# Holding On to a Bacterial Methyltransferase, One Mutation at a Time

## The starting design and how it sits

Our target is the bacterial ubiquinone biosynthesis O-methyltransferase, an enzyme that helps make ubiquinone. The binder is a minibinder of 85 residues. The structures and outcomes here all come from computation; nobody has measured binding in a laboratory.

Target sequence: MASEMNTKDASPRPTSIDPGEIEKFRAMAAEWWDPNGKFRPLHKFNPTRLAFIRDEIISHFGLETASRHPLQGLRVLDIGCGGGLVSEPMARMGASMTSVDAGEANIKTAMTHAEENGIKIDYRVGAVEGLIEAGEAPFDVVLNLEVVEHVANPEQFLKDTASLVRPGGLMILATINRTPKAFALAVVAAEYVLGWLPRGTHEFDKFVRPREMERALASGGMDVAHWQGVTYNPLADKWSLTQDVAVNYLCVATRPG

Starting binder sequence: MSDRRFNVGGVDMSRRQFVFVLIQIILRVFERNDDDDDEEEEEREIRRIARLLRAFRRGGITFAEFMRLVGIDQSDFDEILALLQ

Computed backbone of the complex, before any changes:
């Protein structure tokens, strides 16, 4: 059975944007990329997150820190890429980016923005299962950022994404812990600020403890190298790294060579 | 800024202040039950608190009843209120 057959998924690559819809996706791109708009929290977090990701990749592969394109030659996967807020900076650092998101509108938005800025990224609509079924070659780096708390089966998802990391490669994950502190800060604030009916316990049940993440990654052949907490200072309006993993945290995992 | 005011334990406060107070109440409850080895008990307690918060929001219990049911007495509440200043 030839791989060019459209037998599975039937998910098209969103490289062909309808000319009649270009202005729609430009407007969505403007919303995603407005640092003071709806996605402001991501924009405030992104410099901290990207610096951590960059430094971990450089350290792991022994790369030159002074290079203008320090990630040149690396194949990087961005899972749940949204509007491209991580994928574009990674590509600017030289990474060969493949970026997937289940939302077709998100991908078309990200493609529109990347094209307007002259950035080449392999954007795909779908889930990681589609990449695996297609026989995608493993990546040097897999970015698994703020996704695991949204999937139906976190353990299987982590195993699947681990399979996309090449021997000697790296995965960097970000998510939220399942603790009372995380409940208080994330769930209670959301209920009373947003006024939603109580789905907060449902969302809390999907938060992921480091032990659970480590176990699932180990079952996929990956070793956790270290954990990194993240905190937000509302007075400075700044995200920073911390020793406390009780709320938001990053995880660095490696696949033995 | 919300114009809505909350009268809580005889104290008038903004929505932001009320959210802060709720967060502090929850953190205080778990400080008392500091058993790091019993994650299942912790999660059960979180679900219980979530149900009590829902009952309070819907008018099924008063704020005073909520505090009593989670184990926050007047002394605890006064300490939390002092943090608003």
């Amino acid at each position: 059975m030839a791989s060019e057959m459209n037998t599975k998924d039937a998910s098209p690559r969103p490289t062909s944007i309808d000319p009649g819809e270009i202005e729609k996706f430009r407007a969505m791109a403007a919303e995603w990329w407005d640092p003071n708009g709806k996605f402001r929290p991501l924009h405030k977090f992104n410099p901290t997150r990207l610096a951590f990701i960059r430094d971990e990749i450089i350290s792991h592969f022994g790369l030159e820190t002074a290079s203008r394109h320090p990630l040149q030659g690396l194949r990087v996967l961005d899972i749940g890429c949204g509007g491209g807020l991580v994928s574009e900076p990674m590509a600017r650092m030289g990474a060969s980016m493949t970026s997937v998101d289940a939302g077709e509108a998100n991908i078309k938005t990200a493609m529109t923005h990347a094209e307007e800025n002259g950035i080449k990224i392999d954007y795909r609509v779908g889930a990681v299962e589609g990449l695996i079924e297609a026989g995608e070659a493993p990546f040097d780096v897999v970015l698994n950022l703020e996704v695991v708390e949204h999937v139906a089966n976190p353990e299987q998802f982590l195993k699947d994404t681990a399979s996309l990391v090449r021997p000697g490669g790296l995965m960097i994950l970000a998510t939220i812990n399942r603790t009372p502190k995380a409940f208080a800060l994330a769930v209670v604030a959301a209920e009373y600020v947003l006024g939603w009916l109580p789905r907060g316990t449902h969302e809390f049940d999907k938060f992921v403890r480091p032990r659970e993440m480590e176990r699932a990654l180990a079952s996929g052949g990956m070793d956790v190298a270290h954990w990194q907490g993240v905190t937000y200072n509302p007075l400075a309006d700044k995200w920073s790294l911390t020793q406390d993993v009780a709320v938001n945290y990053l995880c660095v995992a490696t696949r033995p060579g | 800024m919300s114009d809505r005011r909350f009268n809580v334990g005889g104290v008038d406060m903004s929505r932001r202040q009320f959210v802060f107070v709720l967060i502090q109440i929850i953190l205080r409850v778990f400080e008392r039950n500091d058993d790091d080895d019993d994650e299942e008990e912790e999660e059960r307690e979180i679900r219980r608190i979530a149900r009590l918060l829902r009952a309070f929001r819907r008018g099924g219990i008063t704020f005073a009843e909520f505090m009593r049911l989670v184990g926050i007495d007047q002394s605890d509440f006064d300490e939390i209120l002092a943090l608003l200043q």

How does the design sit? Two binder helices do most of the work. Helix 1 lays V19, L22, I23, I26, L27 and F30 along a target helix running from P180 to L194. Helix 2 sets I46 and A50 against the target's F183, while E39, E43, R47 and R57 form salt bridges with charged target residues. At each step we compare a variant with the baseline, the best design so far, which changes only when a variant beats it.

## Helix 2 beside the target helix

Step 1. Does the R54→D variant bind the target more tightly than the baseline does?

Prediction: no, just as tightly, so the baseline stays. On helix 2, R54 only grazes the target's T201, and D54 only grazes P198 and R199. The mutation reverses a charge, but probably matters little because neither side chain is firmly engaged.

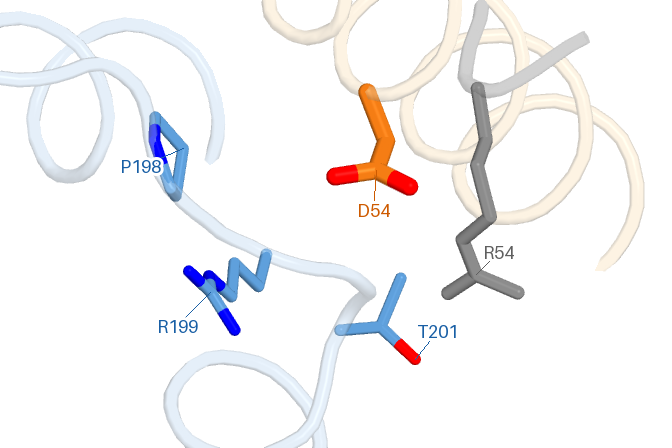
Close-up of R54→D, with the old side chain gray, the new one orange, and target residues P198, R199 and T201 blue. Here and below, any dashes link polar atoms that lie close in one sampled model; the description keeps to bonds found in a majority of the models.

Step 2. How would you classify V19→A + I46→V + A50→H: affinity-enhancing, affinity-reducing or neutral?

Prediction: affinity-enhancing, and this variant becomes the baseline. On helix 1, A19 swaps contacts with the target's A189 and Y192 for one with V193. On helix 2, V46 keeps P180, F183 and F204, and H50 still meets F183. Nearby, E42 gains a salt bridge with the target's R209. Histidine's larger ring may fill space that alanine left open, but the three mutations can't be separated.

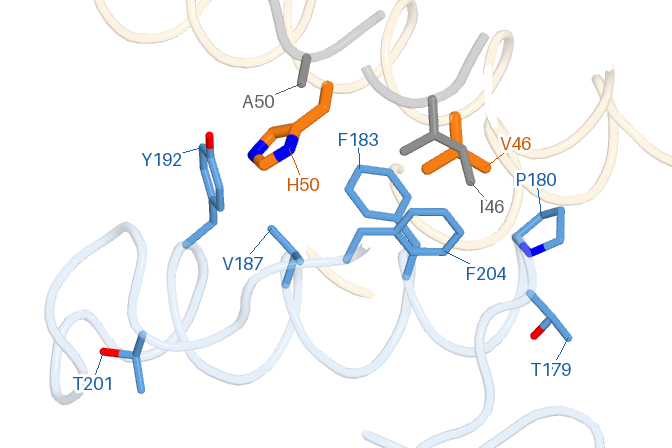
Close-up of I46→V and A50→H, with target residues T179, P180, F183, V187, Y192, T201 and F204.

Step 3. Would E39→W + R47→K + H50→W + L84→W be a stronger or a weaker candidate?

Prediction: much weaker, it seems; the baseline stays. K47 keeps the salt bridge with the target's D205, and W50 touches more of the target than H50 did, adding V187, E191, G200 and T201. But W39 loses E39's salt bridge with R209, E42 loses its own, and W84, on helix 4, no longer reaches L235. Swapping an acid for a neutral ring beside an arginine may contribute, though the contacts don't fully explain so large a drop.

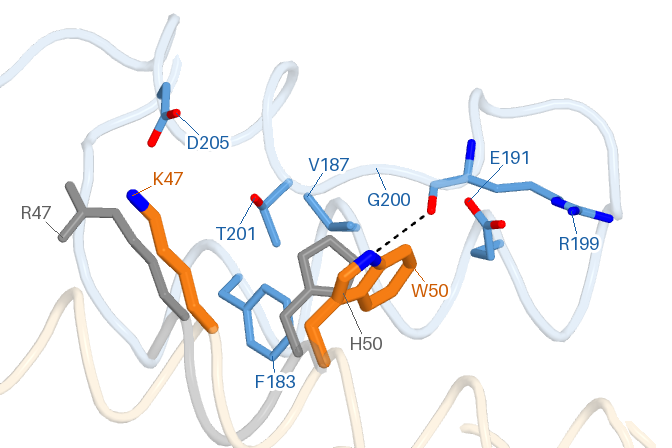
Close-up of H50→W and R47→K, with target residues F183, V187, E191, R199, G200, T201 and D205.

## The start of helix 1 and the charged rim

Step 4. I wonder whether you can tell me: does R15→S + A19→P + E39→Q + E42→A make this a weaker binder?

Prediction: yes, a weaker binder, so the baseline stays. S15 loses R15's hydrogen bond to the backbone of V193, while P19 still meets V193. On helix 2, Q39 keeps a hydrogen bond to R209, but the salt bridges from 39 and 42 are gone. The pose also shifts, and I23 loses A184 and L185. Removing two negative charges near R209 is a plausible part of the cost.

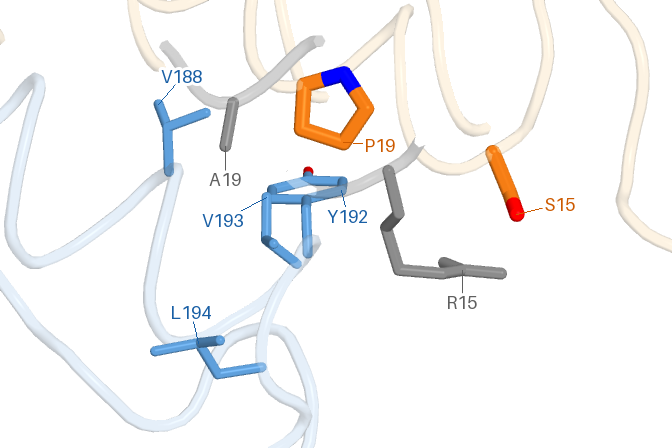
Close-up of A19→P and R15→S, with target residues V188, Y192, V193 and L194.

Step 5. Before F20→M + E39→A + R47→Q + R57→K goes on the order sheet: does it hurt binding?

Prediction: yes, binding suffers, and the baseline stays. M20 still covers the target's L235 and adds P234. K57 gains a hydrogen bond to the backbone of Y192 but gives up R199. Meanwhile A39 loses the salt bridge with R209, and Q47 loses the one with D205. Two lost charge pairs probably outweigh the small gains, though we can't say which mutation costs most.

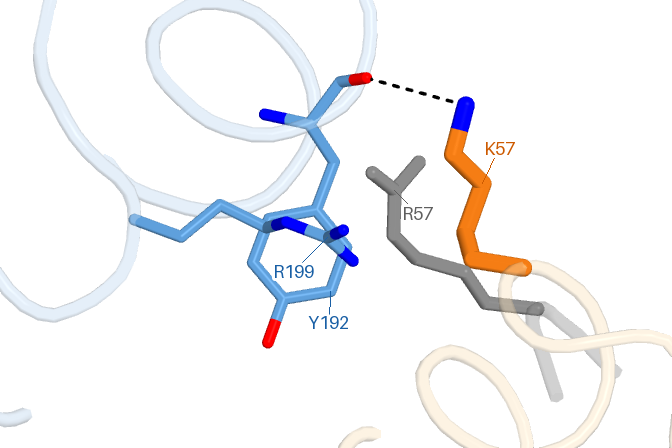
Close-up of R57→K, with target residues Y192 and R199.

Step 6. Does R15→I + F20→T + E43→Q + R57→I bind more tightly than the baseline?

Prediction: no, just as tightly; the baseline stays. I15 keeps V193 and L194 without the hydrogen bond, and T20 keeps L235. Q43 stays on F204 but loses salt bridges with the target's R178 and R209. I57 merely brushes Y192 and R199, where R57 had packed. Why no net change? Perhaps losing E43's charge is offset by removing R57's positive charge from beside R199.

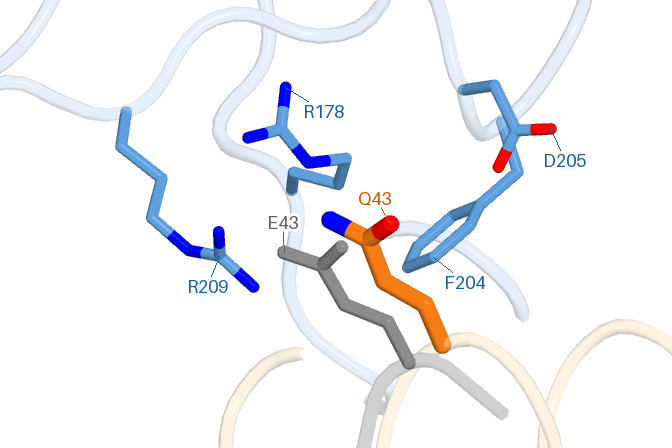
Close-up of E43→Q, with target residues R178, F204, D205 and R209.

## The middle of helix 1 and the far part of helix 2

Step 7. Classify L22→K + I26→N + F30→L: enhancing, reducing or neutral?

Prediction: strongly affinity-reducing, so the baseline stays. In the baseline, L22 meets the target's V188, I26 meets F183, A184 and V188, and F30 meets P180. For the variant, the model can't settle on a trustworthy placement, so its new contacts can't be read. A likely reason is that a charged lysine and a polar asparagine suit this greasy surface poorly.

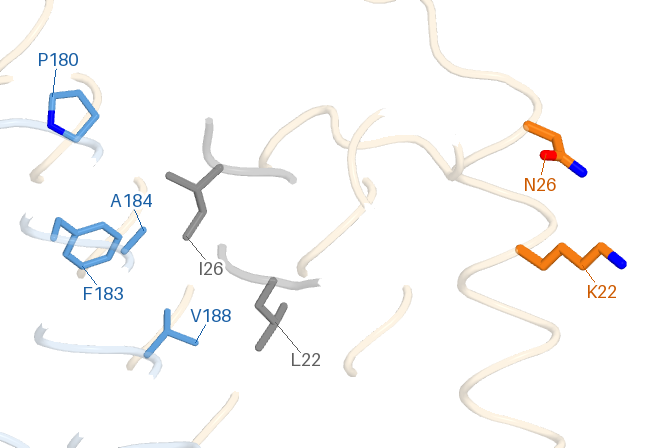
Close-up of L22→K and I26→N, with the variant laid onto the earlier design's pose and target residues P180, F183, A184 and V188.

Step 8. Now a single mutation, R57→F. Is it a stronger or a weaker candidate?

Prediction: stronger, it seems, and it becomes the baseline. F57 touches the same two target residues as R57, Y192 and R199, while neighbouring L53 moves from Y192 to F183. What differs is the character of the contact: a neutral aromatic ring replaces a positive charge that sat close to another positive charge. Relief of that repulsion is a reasonable inference.

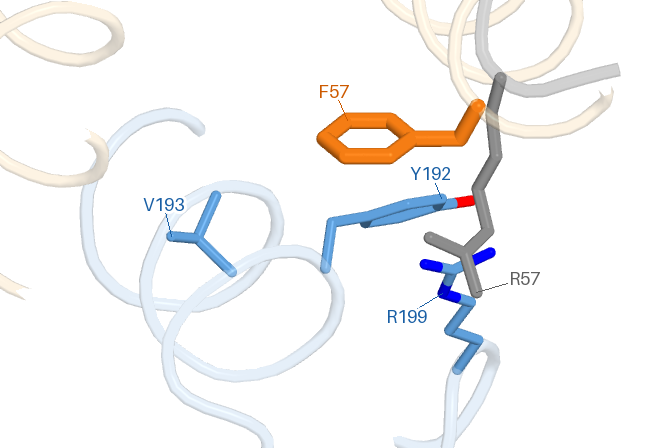
Close-up of R57→F, with target residues Y192, V193 and R199.

Step 9. Could you tell me whether Q17→M + A19→G + L22→A + F30→A makes a weaker binder?

Prediction: yes, a much weaker one; the baseline stays. G19 is left grazing V193, having lost A189 and L194. A22 only skims V188, though A30 still reaches P180. M17 has no steady contact, and Q17 had little. Three of these mutations shrink side chains along helix 1, so lost hydrophobic bulk is the likely theme.

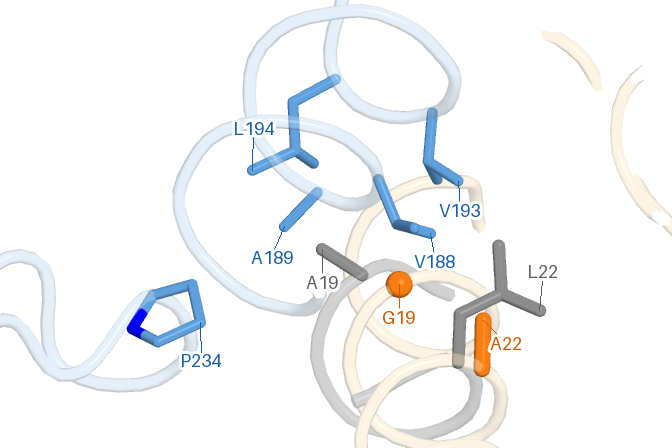
Close-up of A19→G and L22→A, with target residues V188, A189, V193, L194 and P234.

Step 10. Before ordering I23→L + L53→I + R54→D + Q74→R, ask: does it hurt binding?

Prediction: no, it actually helps, and it becomes the baseline. L23 keeps the target's A184 and L185 but leaves A189. I53 holds V188 and trades F183 for Y192. D54 now forms a hydrogen bond to Y192, and H50 gains V187. R74 on helix 4 touches nothing steadily, like Q74. The polar link to Y192 may help, but R54→D alone made no difference in step 1, on an earlier baseline, so the credit stays shared.

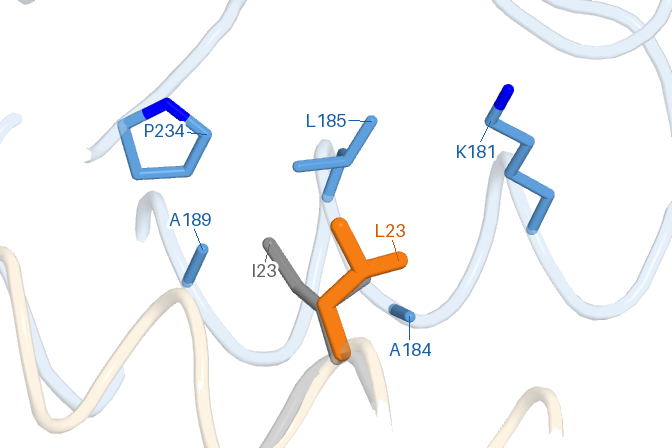
Close-up of I23→L, with target residues K181, A184, L185, A189 and P234.

## The acids of helix 2 and their neighbours

Step 11. Does E43→V bind more tightly than the baseline?

Prediction: no, just as tightly, so the baseline stays. E43 forms salt bridges with the target's R178 and R209, but also sits near D205, a like charge. V43 only grazes R178, F204 and D205. Losing the attraction and the repulsion together may roughly cancel.

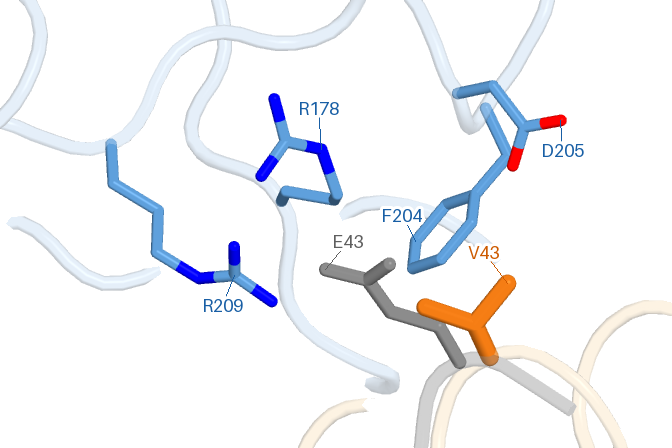
Close-up of E43→V, with target residues R178, F204, D205 and R209.

Step 12. And E39→L: enhancing, reducing or neutral?

Prediction: neutral; the baseline stays. L39 still lies against R209 but can't form E39's salt bridge, and E42 loses its bridge to R209 too. E43 still pairs with that arginine, which may be why the loss is tolerated.

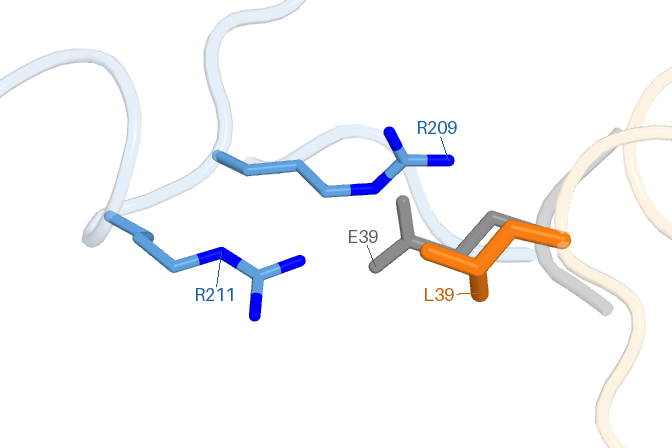
Close-up of E39→L, with target residues R209 and R211.

Step 13. Is R15→P + I26→V + E42→Q + L52→E stronger or weaker?

Prediction: neither; it seems equivalent, and the baseline stays. P15 loses the hydrogen bond to the backbone of V193. V26 keeps A184 and gains P180 but drops F183 and V188. Q42 keeps P180 without the salt bridge, and position 52 faces no target residue before or after. V26 is at least still hydrophobic, which may limit the damage.

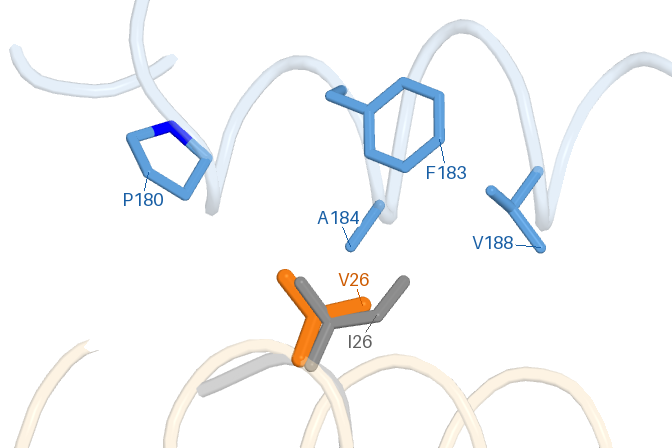
Close-up of I26→V, with target residues P180, F183, A184 and V188.

## Where H50 meets the target helix

Step 14. I'd like to know: does L23→Y + E39→W + H50→M + L84→V make a weaker binder?

Prediction: yes, a much weaker one, so the baseline stays. Y23 keeps L185 but exchanges A184 for K181. W39 lies on R209 without a salt bridge, and V84 barely reaches L235. H50 had touched F183, V187 and Y192, with a hydrogen bond to Y192; M50 keeps only F183. Methionine's side chain can't replace histidine's polar, aromatic character, which may be part of the loss.

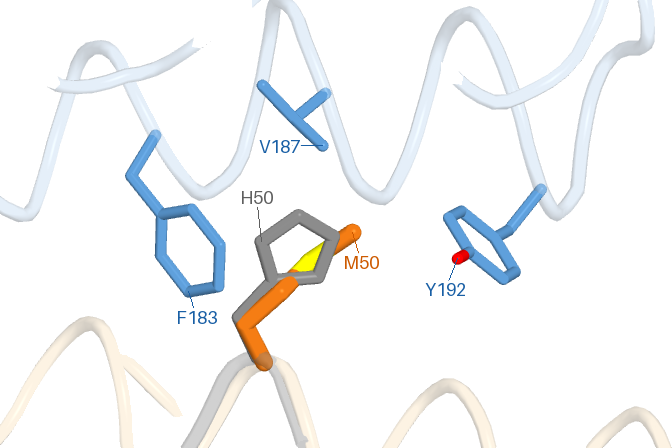
Close-up of H50→M, with target residues F183, V187 and Y192.

Step 15. Before L23→I + F30→I + V46→L + H50→G is ordered: does it hurt?

Prediction: yes, binding suffers badly, and the baseline stays. I23, I30 and L46 all keep their predecessors' target contacts, and I23 even adds A189. G50, however, only grazes F183, losing V187 and Y192. Glycine has no side chain to fill that space, a likely contributor, though the mutations came together.

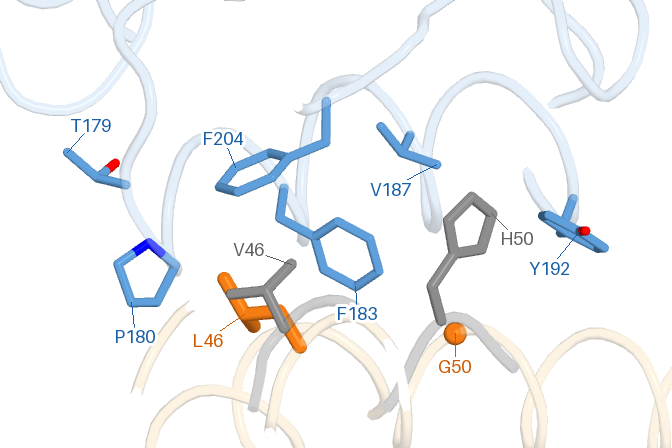
Close-up of V46→L and H50→G, with target residues T179, P180, F183, V187, Y192 and F204.

## What this target wants from a binder

The best design overall is the step 10 variant, predicted to be far better than the start.

Final binder sequence: MSDRRFNVGGVDMSRRQFAFVLLQIILRVFERNDDDDDEEEEEREVRRIHRLIDAFFRGGITFAEFMRLVGIDRSDFDEILALLQ

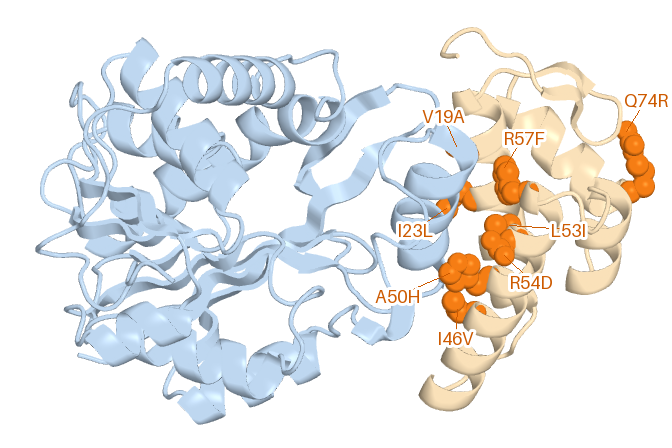
The whole final complex, with the target pale blue, the binder pale orange, and side chains that differ from the start shown as orange spheres.

What do the predictions favor? First, a hydrophobic face on helix 1. Positions 22, 23, 26 and 30 meet the target's P180, F183, A184, L185 and V188, and want greasy side chains of adequate size. Polar replacements at 22 and 26, or trimming at 22 and 30, appear only in variants that fare far worse. Valine at 26 is tolerated in company. Position 19 seems to suit small alanine.

Second, helix 2 needs a good fit around F183 and Y192. Phenylalanine at 57 has the clearest support, because it was tested alone against arginine. Histidine at 50 looks valuable: tryptophan, methionine and glycine there all sit in much weaker variants, though never alone. Valine at 46 keeps its contacts, and aspartate at 54 is harmless alone and may help in the final setting.

Third, keep negative charge facing R178 and R209, but don't treat each acid as sacred. Losing E39 or E43 singly is predicted to be neutral, while variants that remove E39 alongside other contacts fare worse. At 47, a positive charge suits D205.

Avoid, then, polar groups on the greasy face of helix 1, positive charge beside R199, and stripping several contacts at once. Where mutations travelled together, take the lesson as a lead to test, not a rule.